Engineer: The target is aspartate 1-decarboxylase, with this sequence: MELSVLKAKIHRAVVTEADLHYVGSITIDQDLMDAAGLLSYEKVLVADIDNGNRLETYIIAGPRGSGIICLNGASARLVSPGDRVIVMAFCTMSPEEAKTHRPTVVFVDDKNVISEITYYEEHGMIG

The starting minibinder is: GLSPAEEELEEALIRRLSSIIHINAKKSEEEVMELVREEIASDEYSQLPSATLARAEKNAKELIKKVKEKLARQ

Co-folded model of the target and the binder:
């Protein structure tokens, strides 16, 4: 039996752009990808805190230090620049592996500057 | 003060340094400071005033200490 569990997330990042004309993806500052252990083309779930929309897409790397979080293509219809989003990646593992698994959680401020990286998540955490 | 273009560049430097520090938090303080100094010295930031670059380095050193203290308590 294989479980789908949280591998990593970027918590409350600010959407910097939303562009209908680009190929559908989410562009993420490569530094944020590295901090979360995310690779180009990985599938992610994006939850928009400001409007409640959720979408699945894949990652494209953006310039390091840019702070970019850009929703491209059809995804741009579901968010607005300035919205805060949670970007989540999942992985598969056995229940035995899941017992010791620790997700990577990247917290950012309102300029998408990393403020903290943790390897756990508990009820009530605020980034 | 800084021009709008210089402010934007300083913001990018702040993001880069915070990322370098948090991603490399398990390395020694001196190893992380070497990475910080290399980034500050890059041509990308050469138009920033020397006082701005010096302040960025000082703030990075303080941030490294705070990040390592938090890591030790996890």
């Amino acid at each position: 039996m294989e479980l789908s569990v949280l591998k990593a997330k970027i918590h409350r990042a600010v959407v910097t752009e939303a562009d209908l004309h680009y190929v559908g993806s989410i562009t993420i500052d490569q530094d944020l990808m590295d901090a979360a252990g995310l690779l180009s083309y990985e599938k992610v779930l994006v939850a928009d805190i400001d409007n409640g929309n959720r979408l699945e897409t894949y990652i494209i790397a953006g310039p390091r230090g840019s702070g970019i979080i850009c929703l491209n293509g059809a995804s741009a219809r579901l968010v607005s620049p300035g919205d805060r989003v949670i970007v989540m990646a999942f992985c598969t593992m056995s229940p035995e592996e899941a017992k010791t698994h620790r997700p990577t959680v990247v917290f950012v401020d309102d300029k998408n500057v990393i403020s903290e990286i943790t390897y756990y998540e508990e009820h009530g955490m605020i980034g | 003060g800084l021009s709008p273009a210089e402010e934007e560049l300083e913001e990018a430097l702040i993001r880069r340094l915070s990322s370098i520090i948090h991603i490399n938090a398990k390395k020694s303080e001196e190893e992380v400071m070497e990475l910080v100094r290399e980034e500050i010295a890059s041509d990308e930031y050469s138009q920033l005033p020397s006082a701005t670059l010096a302040r960025a380095e000082k703030n990075a050193k303080e941030l490294i200490k705070k990040v390592k203290e938090k890591l030790a308590r996890q």

Analyst: All structures and binding outcomes here are predictions, with no experimental measurements behind them.

Engineer: What does Y45→F, in a binder loop, do?

Analyst: Predicted binding is improved, so this design becomes the baseline. The change removes a hydroxyl and keeps the aromatic ring. Neither residue makes steady contact with the target, so the contacts don't explain the gain.

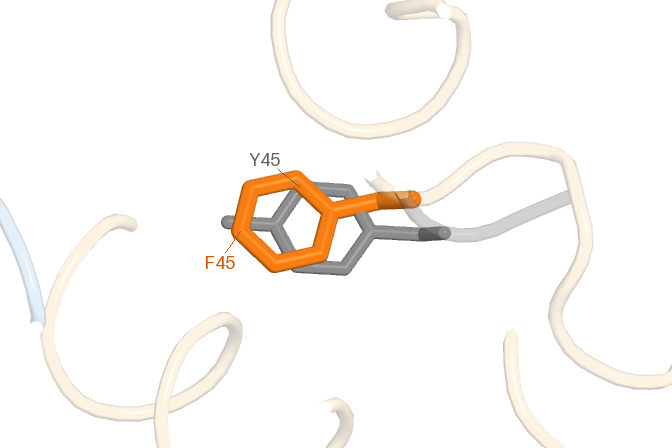
Y45→F is shown with the old side chain gray and the new one orange; target residues, otherwise blue, are too distant to appear. In every panel, a dashed line is a polar contact in that particular model; the text goes by what most predictions agree on, which may be fewer bonds.

Engineer: And R15→N, in the binder's first helix?

Analyst: The modelled interaction gets much weaker. Arginine hydrogen-bonds to the backbone of target G65, S66 and K111, and lies against G65, S66, G67 and V113. Asparagine keeps only the V113 contact, probably because it is too short to span these loops. Binder R16, S18 and S19 also lose contacts, while I23 and K26 gain some.

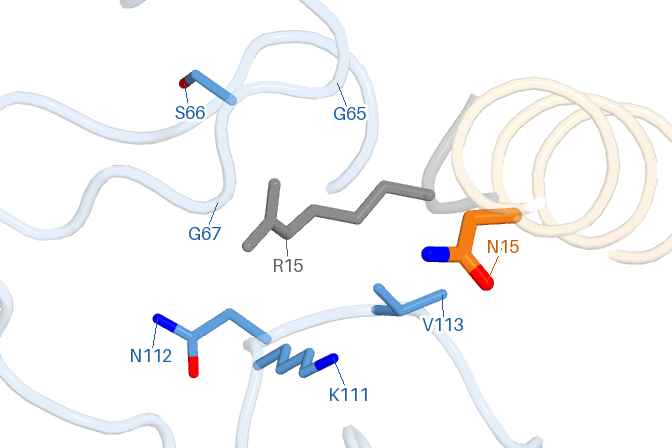
R15→N is shown with target G65 to G67 and K111 to V113.

Engineer: How about H22→M, further along that helix?

Analyst: It comes out far behind in the prediction. Histidine rests along target I114, S115, E116 and I117 and hydrogen-bonds to the S115 backbone. Methionine loses that bond and the E116 contact, and binder R15 loses part of its hold on target G65 and S66. The missing ring or the missing bond could be responsible.

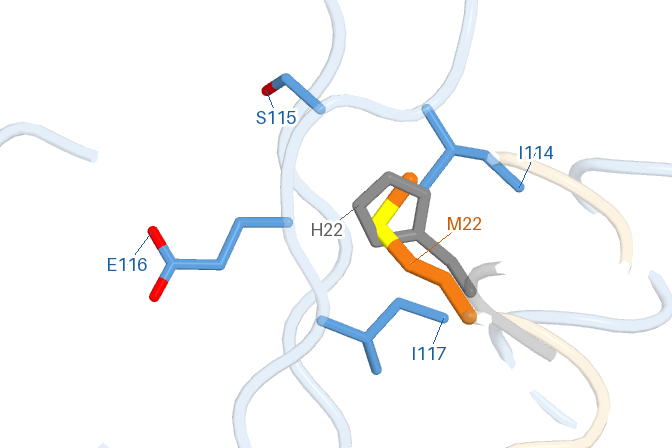
H22→M is shown beside target I114 to I117.

Engineer: What if binder position 15 stays positive, with R15→K?

Analyst: Predicted binding is greatly reduced. Lysine keeps none of arginine's backbone bonds or packing, and sits near the like charge of target K111. The surrounding contacts shift as they do with asparagine. This suggests the site needs arginine's flat guanidinium group, with its several hydrogen-bond donors, beyond simple charge.

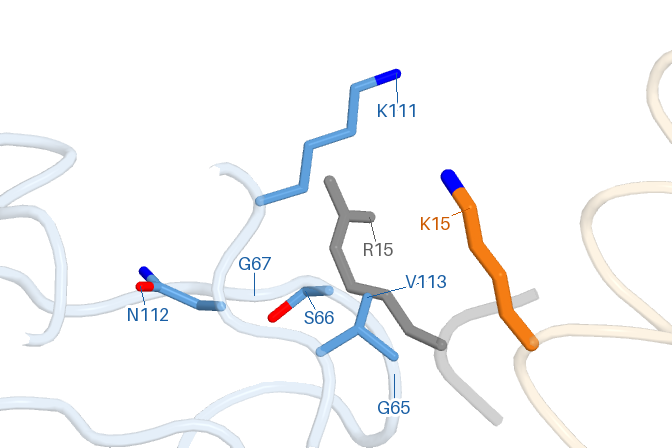
R15→K appears with target G65 to G67 and K111 to V113.

Engineer: How does I23→K, also in the first helix, fare?

Analyst: It falls far behind the baseline in the prediction. Isoleucine sits against D34 and A35 in a target helix. With lysine, the binder cannot be placed reliably, so there are no new contacts to read. A long, charged side chain may be a poor substitute for compact nonpolar packing.

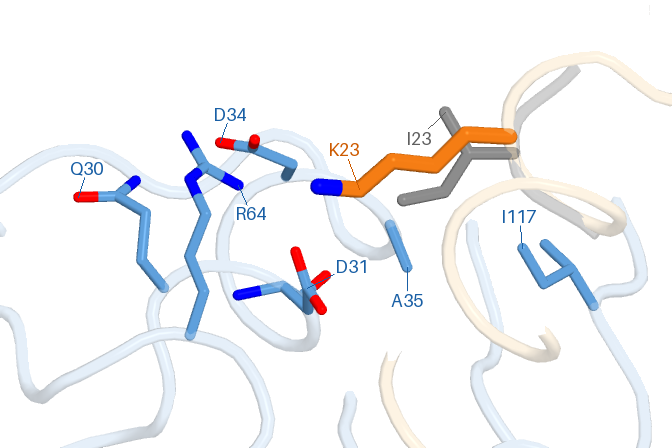
I23→K is laid onto the baseline's pose, near target D31, D34, A35, R64 and I117.

Engineer: And R16→K, in the same helix?

Analyst: The modelled interaction is much weaker. Arginine lies against target D31, R64 and G65, forming a salt bridge with D31 despite the nearby positive R64. Lysine still touches R64 and G65 but loses D31 altogether, which likely accounts for the drop.

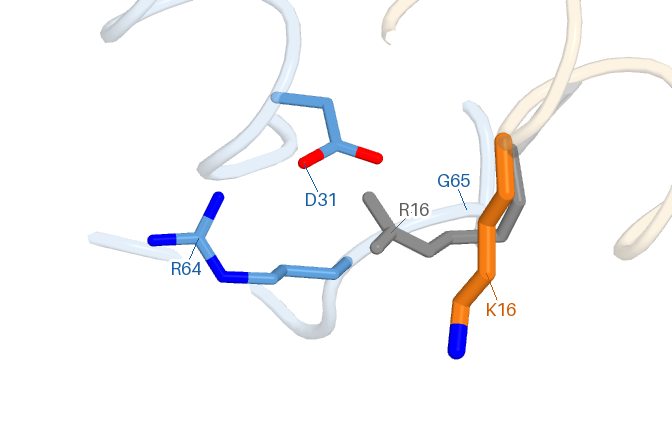
R16→K is shown with target D31, R64 and G65.

Engineer: What does reversing a binder charge with R15→E do?

Analyst: It sharply reduces predicted binding, and no dependable bound arrangement emerges. Glutamate's side chain cannot donate the hydrogen bonds that arginine makes to the target backbone, which is a plausible cause.

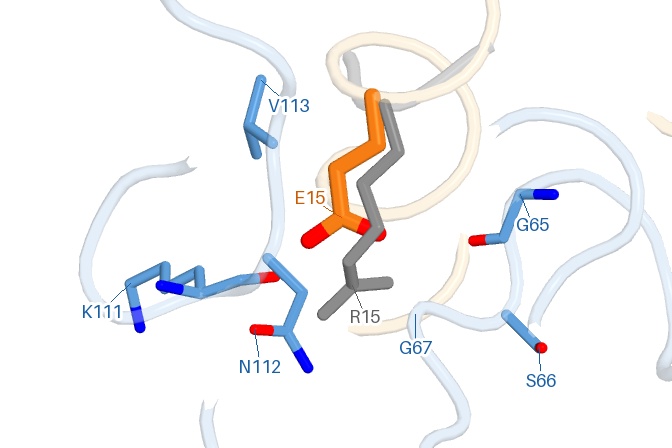
R15→E is overlaid on the baseline's pose, with target G65 to G67 and K111 to V113.

Engineer: What about an aromatic residue, with R16→Y?

Analyst: That design ends up far behind in the prediction. Its placement on the target is uncertain, so I can only infer that a bulky, neutral ring cannot replace arginine's charge pairing with target D31.

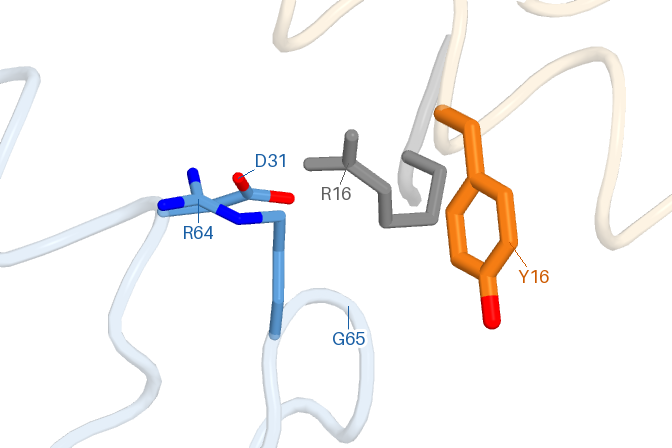
R16→Y appears beside target D31, R64 and G65.

Engineer: And a smaller polar one, with R16→Q?

Analyst: Predicted binding is again greatly reduced, with no trustworthy model of the complex. Glutamine can form hydrogen bonds, but it is uncharged and shorter than arginine. Together with lysine and tyrosine, it points to the importance of the salt bridge to target D31.

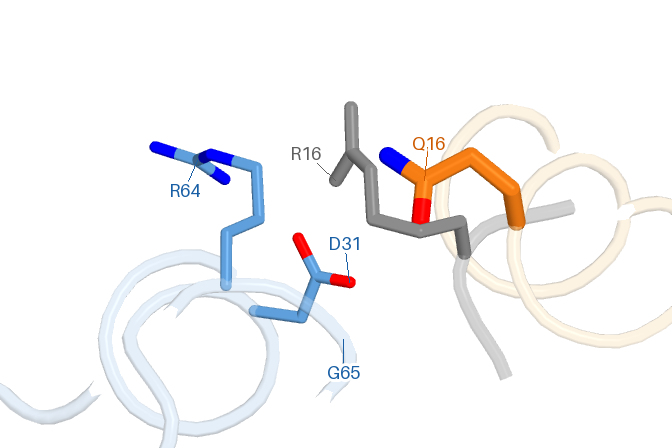
R16→Q is drawn with target D31, R64 and G65.

Engineer: What happens when I23→V trims that binder side chain?

Analyst: Predicted binding is essentially unchanged, so the baseline keeps isoleucine. Valine still meets target A35 but no longer reaches D34. The D34 contact seems dispensable when the residue stays nonpolar.

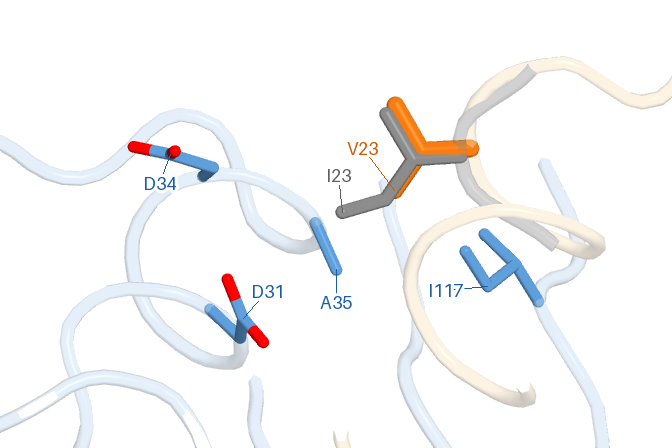
I23→V is shown with target D31, D34, A35 and I117.

Engineer: How does the binder respond to H22→F?

Analyst: The modelled interaction gets stronger, and F22 joins F45 in the baseline. Phenylalanine covers the same target stretch as histidine, I114 through I117, without the hydrogen bond to S115. Methionine also lacks that bond but loses the E116 contact too, so a flat ring against this strand appears to matter more than the bond.

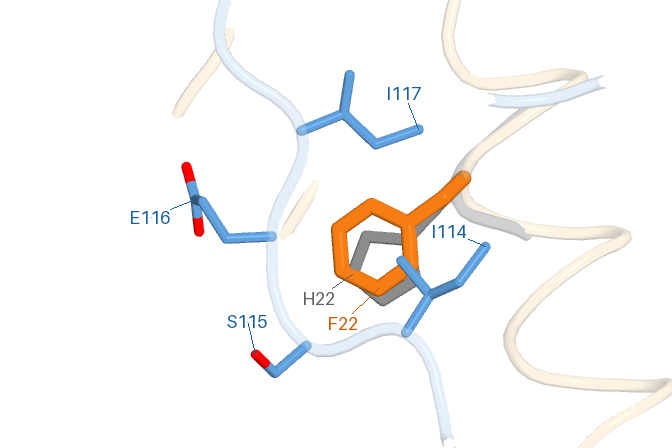
H22→F appears alongside target I114 to I117.

Engineer: And its neighbour, with I21→T?

Analyst: The design is about level with the new baseline in the prediction, and I21 stays. Although this position is in the binding helix, neither isoleucine nor the smaller, more polar threonine steadily touches the target.

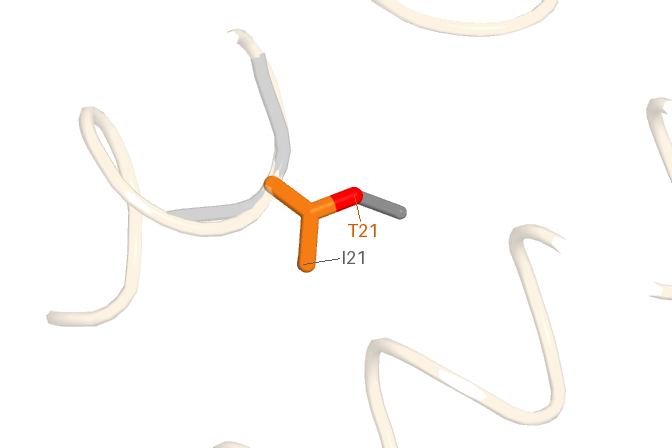
I21→T is shown with no target residue close enough to draw.

Engineer: What about D43→E, in a binder loop?

Analyst: The modelled interaction stays about the same, so the change is dropped. The side chain grows by a carbon and keeps its charge, and neither version has a lasting target contact.

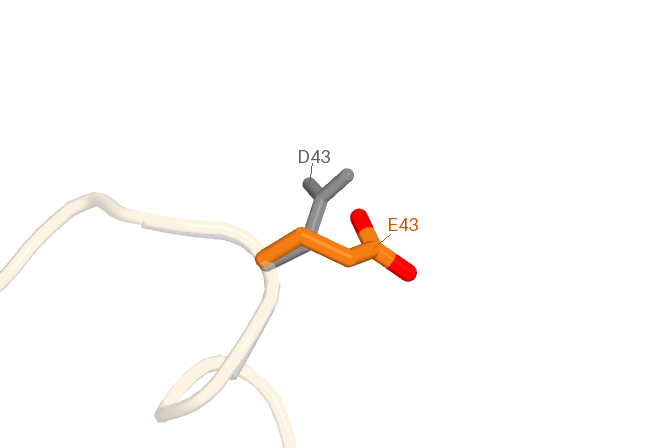
D43→E is shown with no target residue in range.

Engineer: Does moving the side chain's branch with I23→L matter?

Analyst: Predicted binding is about unchanged. Leucine sits against target D34 and A35 as isoleucine does. Binder S19 gains a hydrogen bond to target D31, but that brings no clear benefit, and I23 is retained.

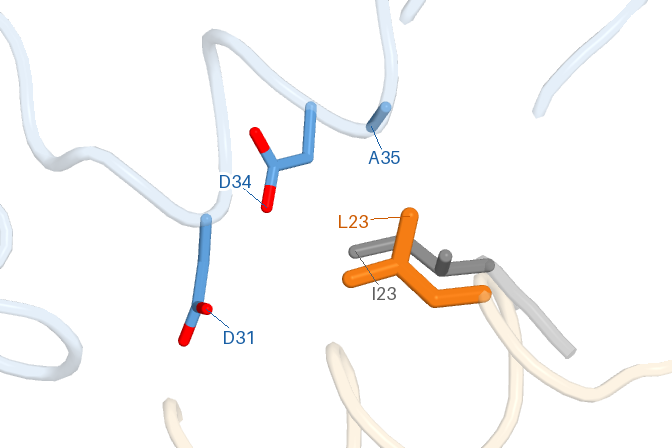
I23→L is drawn with target D31, D34 and A35.

Engineer: What does A12→N do, earlier in the first helix?

Analyst: It comes out roughly even in the prediction, so alanine stays. Alanine only grazes target G65, while asparagine makes fuller contact. The added contact apparently contributes little.

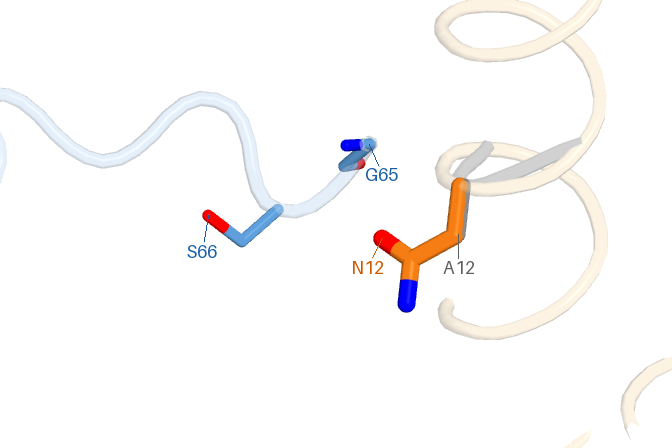
A12→N is shown beside target G65 and S66.

Engineer: And A12→L at the same position?

Analyst: The modelled interaction gets far weaker. Leucine also settles against target G65, but binder R15 loses its bond to the target S66 backbone and its contact with G67, and binder I14 comes away from target V113. Since asparagine is tolerated, leucine's bulkier, nonpolar end may disturb how the helix sits on these loops.

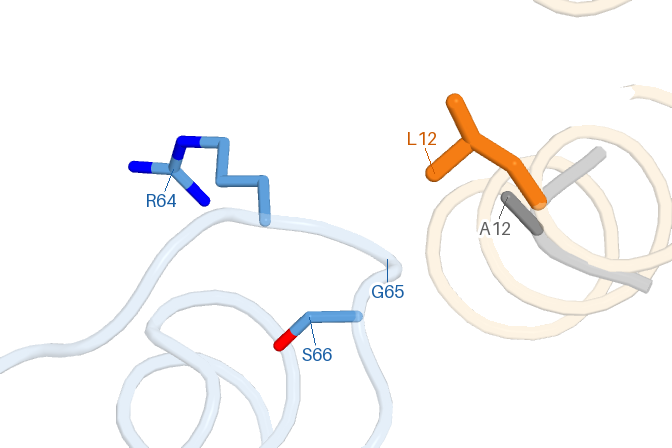
A12→L appears with target R64, G65 and S66.

Engineer: How about K58→E, in the binder's third helix?

Analyst: The charge reversal leaves predicted binding about where it is, and is not kept. Neither residue consistently engages the target, which probably explains the tolerance.

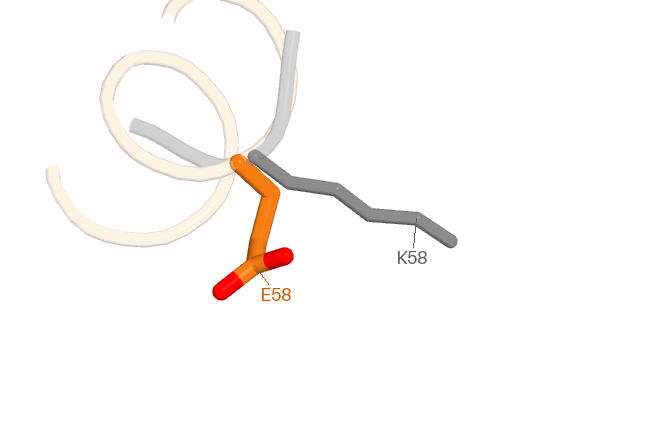
K58→E is shown with no target residue near enough to include.

Engineer: And E6→Q, near the start of the first helix?

Analyst: Predicted binding is effectively unchanged, and E6 stays. The change removes a negative charge at a position with no steady target contact before or after.

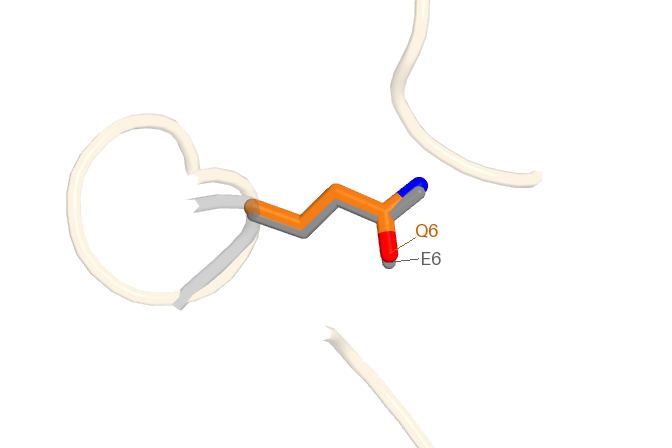
E6→Q is drawn without any target residue nearby.

Engineer: Which design is best overall?

Analyst: The one carrying Y45→F and H22→F, which comes out ahead of the start in the prediction and has a confidently modelled interface. Its sequence is: GLSPAEEELEEALIRRLSSIIFINAKKSEEEVMELVREEIASDEFSQLPSATLARAEKNAKELIKKVKEKLARQ

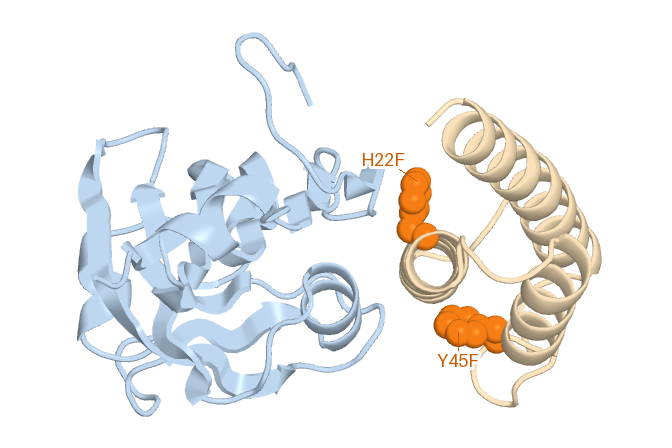
The whole final complex has the target in pale blue and the binder in pale orange, with F45 and F22 as orange spheres.

Engineer: So what does this target want from a binder?

Analyst: The predictions favor a helix with arginine at 15, bonding to the backbone of target G65, S66 and K111, and arginine at 16, pairing with target D31. They favor an aromatic ring at 22 along target I114 to I117, with phenylalanine the best of those tried. At 23, against target A35, nonpolar isoleucine, valine and leucine do about equally well.

Around that core, binder E11 and K70 form salt bridges with target K111 and E116, and binder I14, S18 and S19 meet target V113, I114 and D31, respectively. No change tests those positions directly. F45 is favored for reasons the contacts don't reveal.

The predictions argue against replacing either arginine, even with lysine, and against methionine at 22, lysine at 23 or leucine at 12.